Tuning a minibinder against 5-carboxymethyl-2-hydroxymuconate delta isomerase

The target is 5-carboxymethyl-2-hydroxymuconate delta isomerase: MPHLHMEYTANLAGLKADVALLRLNNALVASGQFAAESDIKSRAVKLETFRVGTGMGERGFVHVKLALLSGRSPEIKKQLADSLLAVVQELGPWPADVSVQLCVEILDIDRGPYAKALIGN

The starting design is a 93-residue minibinder: DRRRYERLLQQVADTKQQIVNLRRAVVNVKALIARLQRALAAAGGRDESLAEILAQQQKFLQTLKRKIVAAKVELVRLQQQAAEAWQRVQANN

Co-folded model of the target and the binder:
């Protein structure tokens, strides 16, 4: 069951988190890797306190983590990461005076102990 | 060798499943678009959030259609490679 987390620094004006999450979820659906679109759960956190390295200058980042049940090949995980990164790159325009790092990470969820229940329709 | 043949068979199965998932996504997105159009019409066209979501999902539907075409092309390619790999396995027996 995919869980997507997007964390981003507060100095990225113009980033609309709700639109970003829809676009990221769409990319996951378009991968063909998930049978039910409703299983994709995504969330965003705006980081008011952050640091990038030790240097001076305006810096920021967007970090997307996608947690998946284990078992997909490294090739499929790389394709998923590349697709998500392409979405994040398009979320601009980025502030001209900020050096922004965009990162995507794929994480395995241990399949055996994963638990889920549905309440409602 | 046999290992290559087995990997290709797995890739064929995976691609078939991808096509199934993408076709289901098309059905779901078409239904969602119809609901969004009705909701926007009920709001007199004055819900900017609904309009933005509708436009995004209409574009997404076209993306899904392109992905299905590409996956079908990939499936044919993988099936051909699997058949060639199987012939090599049999020739070595």
């Amino acid at each position: 069951m995919p869980h997507l987390h997007m964390e981003y620094t507060a100095n990225l004006a113009g980033l609309k988190a709700d639109v970003a999450l829809l676009r990221l979820n769409n990319a996951l659906v378009a991968s063909g890797q998930f049978a039910a679109e409703s299983d994709i759960k995504s969330r965003a956190v705006k980081l008011e306190t952050f640091r990038v390295g030790t240097g001076m200058g305006e810096r920021g980042f967007v970090h997307v983590k996608l947690a998946l049940l284990s078992g997909r090949s490294p090739e499929i995980k790389k394709q998923l990461a590349d697709s998500l990164l392409a979405v994040v790159q398009e979320l601009g325009p980025w502030p001209a005076d900020v050096s922004v790092q965009l990162c995507v990470e794929i994480l395995d969820i241990d399949r055996g102990p994963y638990a889920k229940a549905l309440i409602g329709n | 060798d046999r290992r290559r043949y087995e990997r290709l068979l797995q890739q064929v199965a995976d691609t078939k499943q991808q096509i199934v998932n993408l076709r289901r996504a098309v059905v779901n997105v078409k239904a969602l678009i119809a609901r969004l159009q009705r909701a926007l019409a009920a709001a007199g066209g004055r819900d900017e959030s609904l309009a933005e979501i509708l436009a995004q999902q209409q574009k997404f539907l076209q993306t899904l259609k392109r992905k299905i075409v590409a996956a079908k092309v990939e499936l044919v390619r993988l099936q051909q490679q699997a058949a060639e790999a199987w012939q090599r396995v049999q020739a070595n027996n």

The site is a target helix, carrying L22, R23, N26, V29 and A30, and the loop that follows it, including G32, F34 and A35. The binder's first helix lies mainly against the loop, and its second against the target helix. Every structure and binding outcome here comes from prediction, not measurement. Each trial mutates the working design, the best one so far, and is compared with it.

The first trial is Q57L, in the binder's second helix, where the glutamine rests on target L22 and hydrogen bonds to target N26. The modeled complex suggests that binding is essentially unchanged. The leucine finds no lasting contact, and binder Q56 loses touch with target L22, so these interactions seem dispensable here. The mutation is not kept.

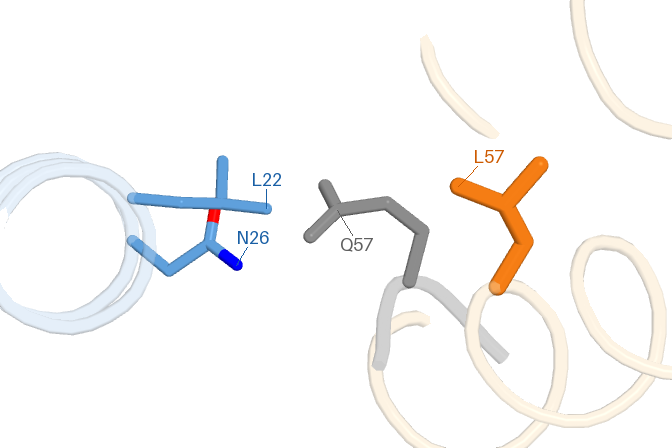
Q57L beside target L22 and N26, with the old side chain in gray, the new one in orange and target residues in blue. Here and below, any dashes link polar atoms that lie close in one sampled model; the discussion ignores those that don't recur across predictions.

Next comes A25R, in the first helix, where the alanine just grazes target V29. It leaves the design a much weaker predicted binder, with no reliable placement on the target. There are no new contacts to interpret, but a long, charged arginine may simply not fit where a methyl group did.

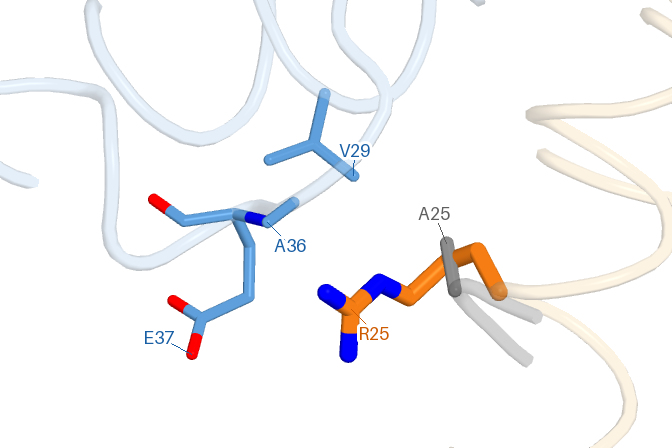
A25R with target V29, A36 and E37.

K67N replaces a second-helix lysine that only brushes target A30. With the working design as the baseline, it raises predicted affinity. The asparagine hydrogen bonds to the backbone of A30, and binder L64 gains contact with target V29, although binder Q56 leaves target L22. A short amide seems well suited to reaching backbone at the end of the target helix. K67N joins the working design.

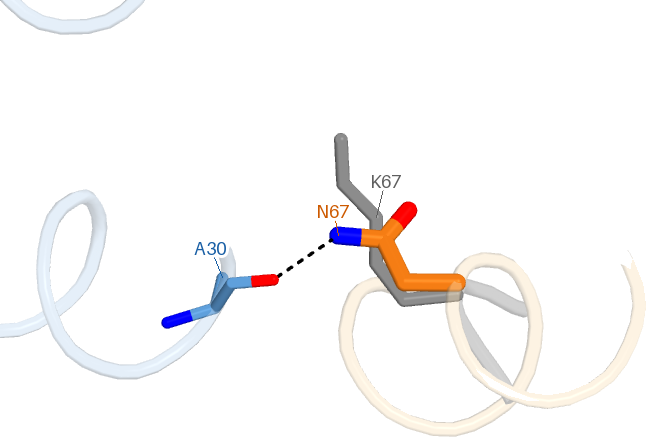
K67N with target A30.

N28A/N67I changes a first-helix asparagine that skims target E37 and the asparagine bonded to A30. In the model, binding stays about the same. Binder A28 now sits against E37 and I67 against A30, while the hydrogen bond at 67 disappears, along with one from binder Q18 to the target S31 backbone and the contact between L64 and V29. New packing may offset these losses, but neither mutation is kept.

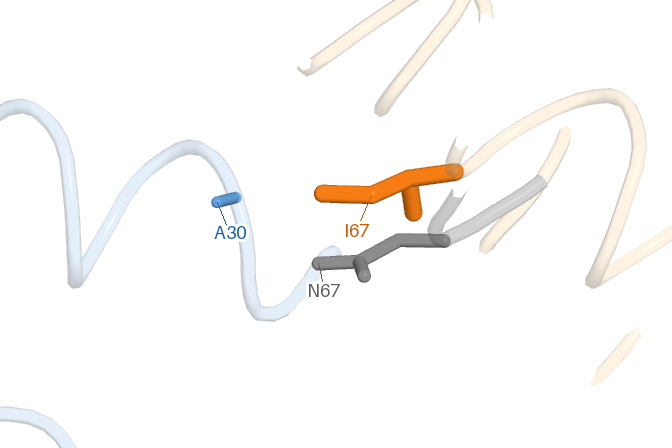
N67I with target A30.

Q57Y/F60Y puts two tyrosines in the second helix. Binder Q57 contacts target L22 and N26, and F60 covers target N26, V29 and A30. The result is a weaker predicted binder. Y57 hardly reaches its old partners, and Y60 hydrogen bonds to the N26 backbone but gives up V29 and A30. Binder I53, Q56 and L64 also lose contacts. Poorer coverage of the nonpolar patch is a plausible cause, though either tyrosine could be responsible.

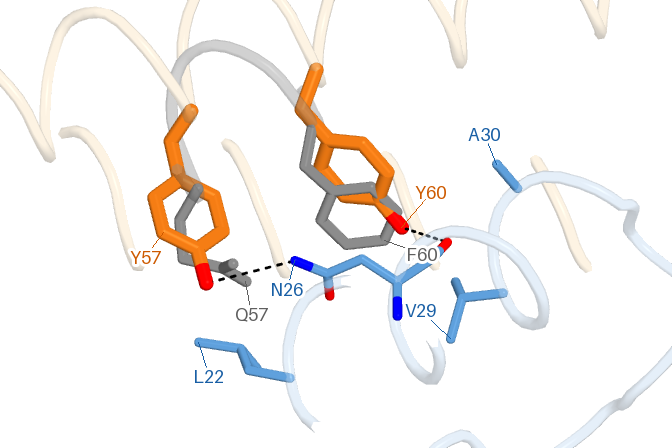
Q57Y/F60Y with target L22, N26, V29 and A30.

F60L/T63L changes that same phenylalanine and a threonine a turn away that lightly touches target A30. Predicted affinity rises over the baseline. L60 keeps N26, V29 and A30, L63 settles on A30, and binder Q56 takes over from Q57 in contacting target L22. Two leucines may fit around the small alanine more snugly than a rigid ring and a polar threonine, though their contributions can't be separated. Both are carried forward, alongside N67.

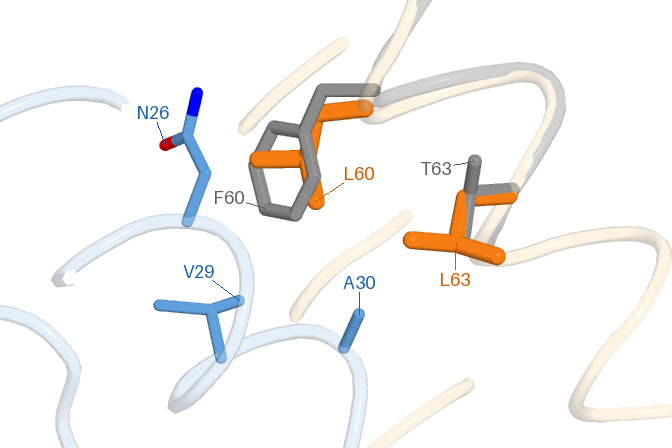
F60L/T63L with target N26, V29 and A30.

R24E/N67F replaces two residues that hydrogen bond to target backbone: R24, in the first helix, at A35, and N67 at A30. The modeled complex suggests looser binding. E24 only grazes A35, and F67 leans on A30 with no hydrogen bond. Neither side chain can donate to a backbone carbonyl, which may matter, as may the reversed charge or the ring's bulk. The pair is dropped.

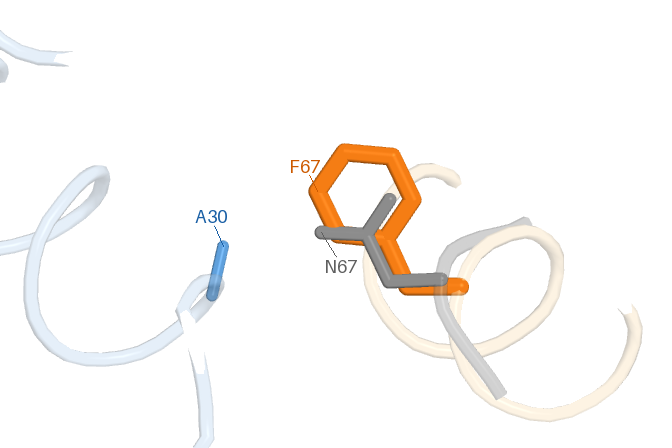
N67F with target A30.

A25Q/L60Q swaps in glutamines for the alanine near target V29 and the leucine over target N26, V29 and A30. This makes for a far weaker predicted binder. Q25 reaches target V29 and E37 and bonds to the A35 backbone, while Q60 bonds to the N26 backbone but abandons V29 and A30. Binder Q56 loses target L22, and Q57 its bond to N26. The new hydrogen bonds apparently cannot make up for crowding at 25, lost nonpolar packing at 60, or both.

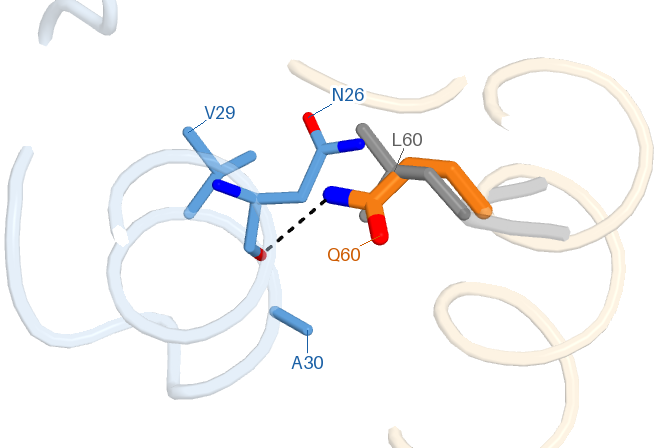
L60Q with target N26, V29 and A30.

T15V alters a first-helix threonine with no consistent target contact. Predicted affinity stays at baseline. The valine doesn't engage the target either, so trading a hydroxyl for a methyl probably goes unnoticed at the interface. T15 stays.

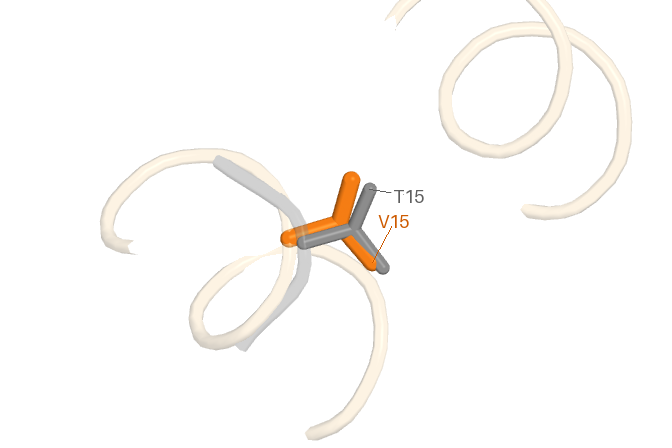
T15V, with no target residue close enough to draw.

Q62V changes a second-helix glutamine that makes no regular contact with the target. The model suggests no real change in binding. Although 62 lies between two leucines that touch the target, the valine makes no stable contact, likely because the helix turns it away. Q62 stays.

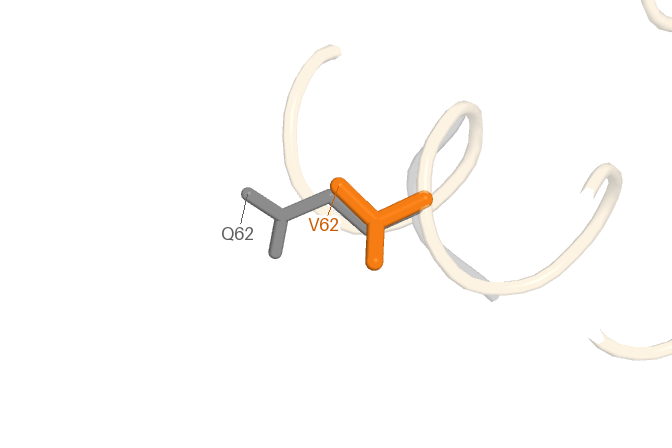
Q62V, with no target residue close enough to draw.

L64Y replaces the second-helix leucine that rests on target V29 and A30. It leaves a much weaker predicted binder. The tyrosine still touches both, but farther along the helix binder Q56 loses target L22 and R23, and Q57 loses its bond to target N26. The larger side chain may be levering the helix off the target.

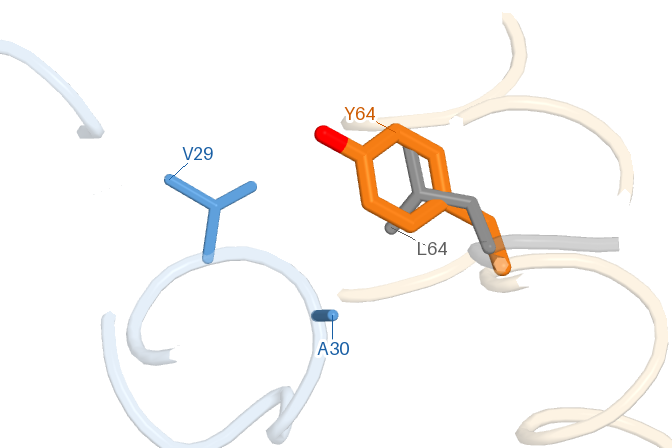
L64Y with target V29 and A30.

Q57M/L60F removes the glutamine bonded to target N26 and restores phenylalanine in place of the leucine on N26, V29 and A30. Predicted affinity falls far below baseline. M57 scarcely touches N26, F60 keeps the leucine's partners, and binder Q56 loses target L22 and R23. Since Q57L was tolerated earlier, the ring is a suspect, perhaps fitting poorly beside L63, but this trial doesn't isolate it.

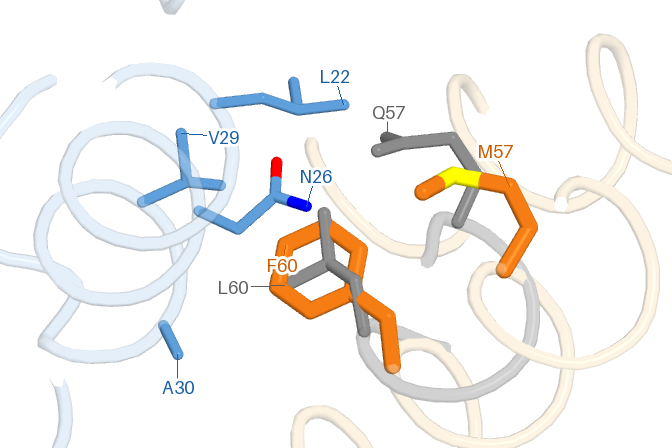
Q57M/L60F with target L22, N26, V29 and A30.

Q18T shortens a first-helix glutamine that bonds to the backbone of target S31 and lies against G32. Modeled binding is about unchanged. The threonine keeps G32 and loses the hydrogen bond, which suggests that this bond contributes little. Q18 is retained.

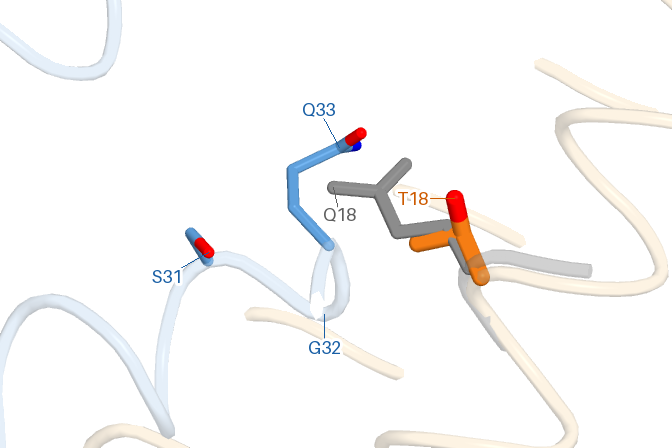
Q18T with target S31, G32 and Q33.

L64F again changes the leucine on target V29 and A30, this time to a ring with no hydroxyl. The design becomes a far weaker predicted binder. F64 holds both contacts, but binder Q56 and Q57 suffer the same losses as with tyrosine. That points to the ring's size and shape, more than polarity, as the problem.

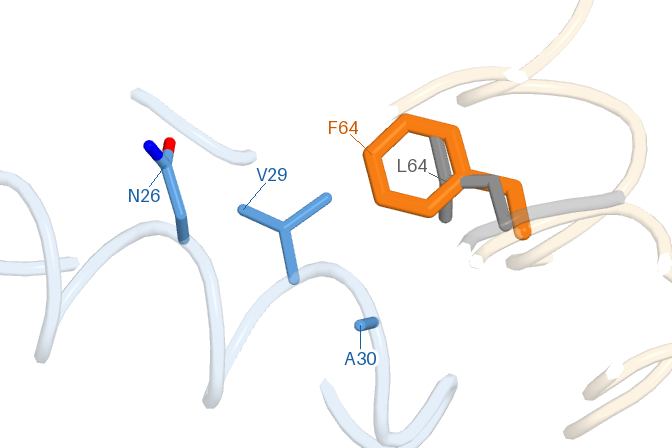
L64F with target N26, V29 and A30.

L64V puts a smaller side chain in the same spot over target V29 and A30. Predicted affinity holds at baseline. The valine keeps A30 and lets go of V29, with no losses elsewhere, so this position seems to tolerate less bulk much better than more. L64 stays.

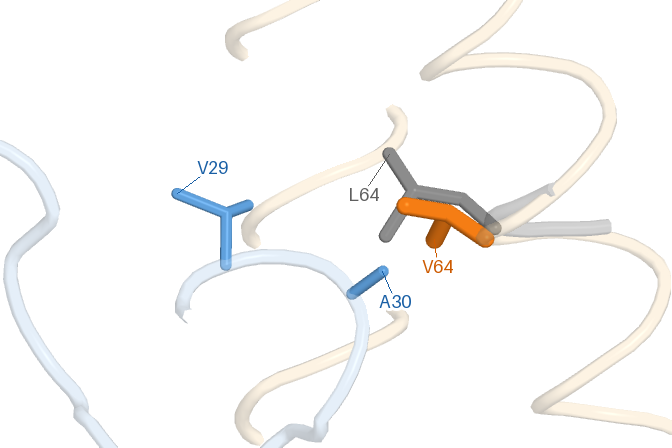
L64V with target V29 and A30.

R24K replaces the arginine bonded to the target A35 backbone while preserving its charge. The model suggests much the same binding. The lysine makes no lasting contact, so that hydrogen bond looks optional, and its loss alone is unlikely to explain R24E/N67F. R24 stays.

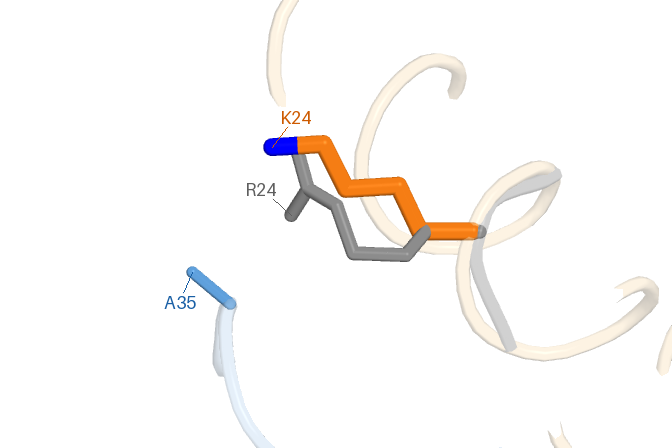
R24K with target A35.

E52S changes a second-helix glutamate that formed a salt bridge with target K16 in the starting design but now only brushes target V19. It gives an equally good predicted binder. The serine has no persistent contact, and there was probably little left to lose. E52 stays.

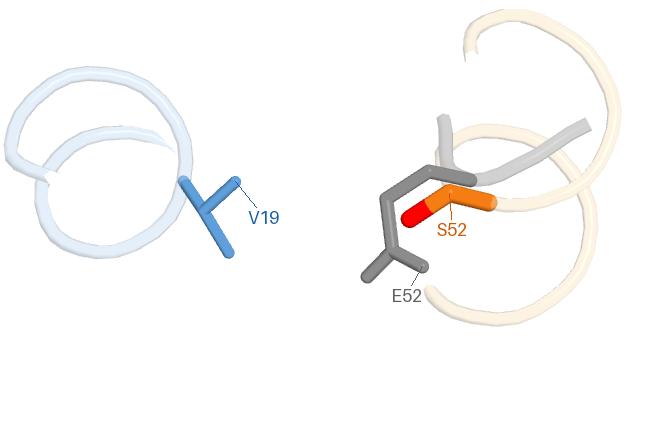
E52S with target V19.

Q18R lengthens the glutamine that contacts target S31 and G32 and adds a positive charge. Predicted affinity remains about level. The arginine keeps the bond to the S31 backbone but loses G32, the reverse of threonine, so neither contact seems essential on its own. The mutation is not adopted.

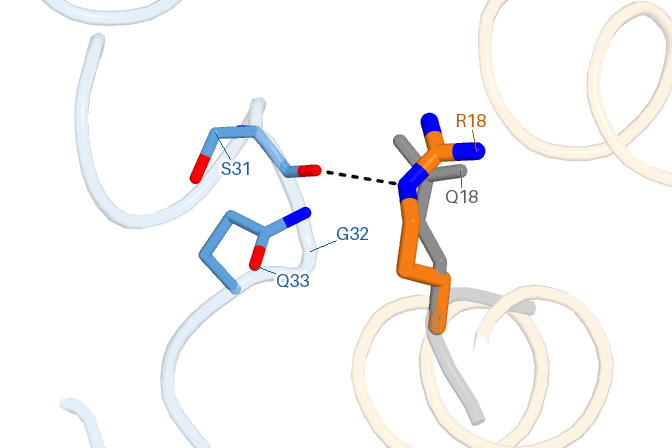
Q18R with target S31, G32 and Q33.

The best design overall is F60L/T63L/K67N, with a confidently modeled interface and predicted binding far better than at the start: DRRRYERLLQQVADTKQQIVNLRRAVVNVKALIARLQRALAAAGGRDESLAEILAQQQKLLQLLKRNIVAAKVELVRLQQQAAEAWQRVQANN

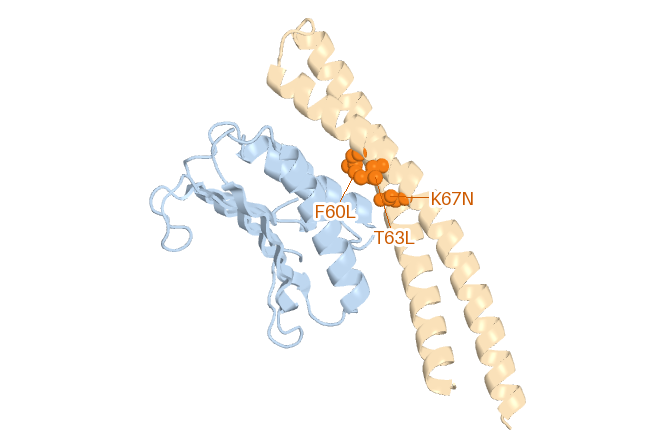
The final complex, with the target in pale blue, the binder in pale orange and side chains that differ from the start as orange spheres.

The predictions favor a compact aliphatic surface over target V29 and A30, supplied by binder L60, L63 and L64, with valine also acceptable at 64. Next to it they favor asparagine over lysine at 67, reaching the A30 backbone, although isoleucine is tolerated together with N28A. Binder I53, Q56 and Q57 extend the interface to target L22, R23 and N26. On the first helix, binder N21 holds the loop at G32, F34 and A35, and binder L22 meets A30 and G32, though neither position was varied. Binder positions 15, 18, 24, 52 and 62 each accept the single mutations tried, without predicted gain.

The predictions argue most clearly against aromatic rings at binder position 64 and arginine at 25, where alanine is the safer choice. Tyrosine, glutamine or a return to phenylalanine at 60 also look unfavorable, though each came with a second mutation. At this site, the models seem to reward a close nonpolar fit more reliably than extra hydrogen bonds.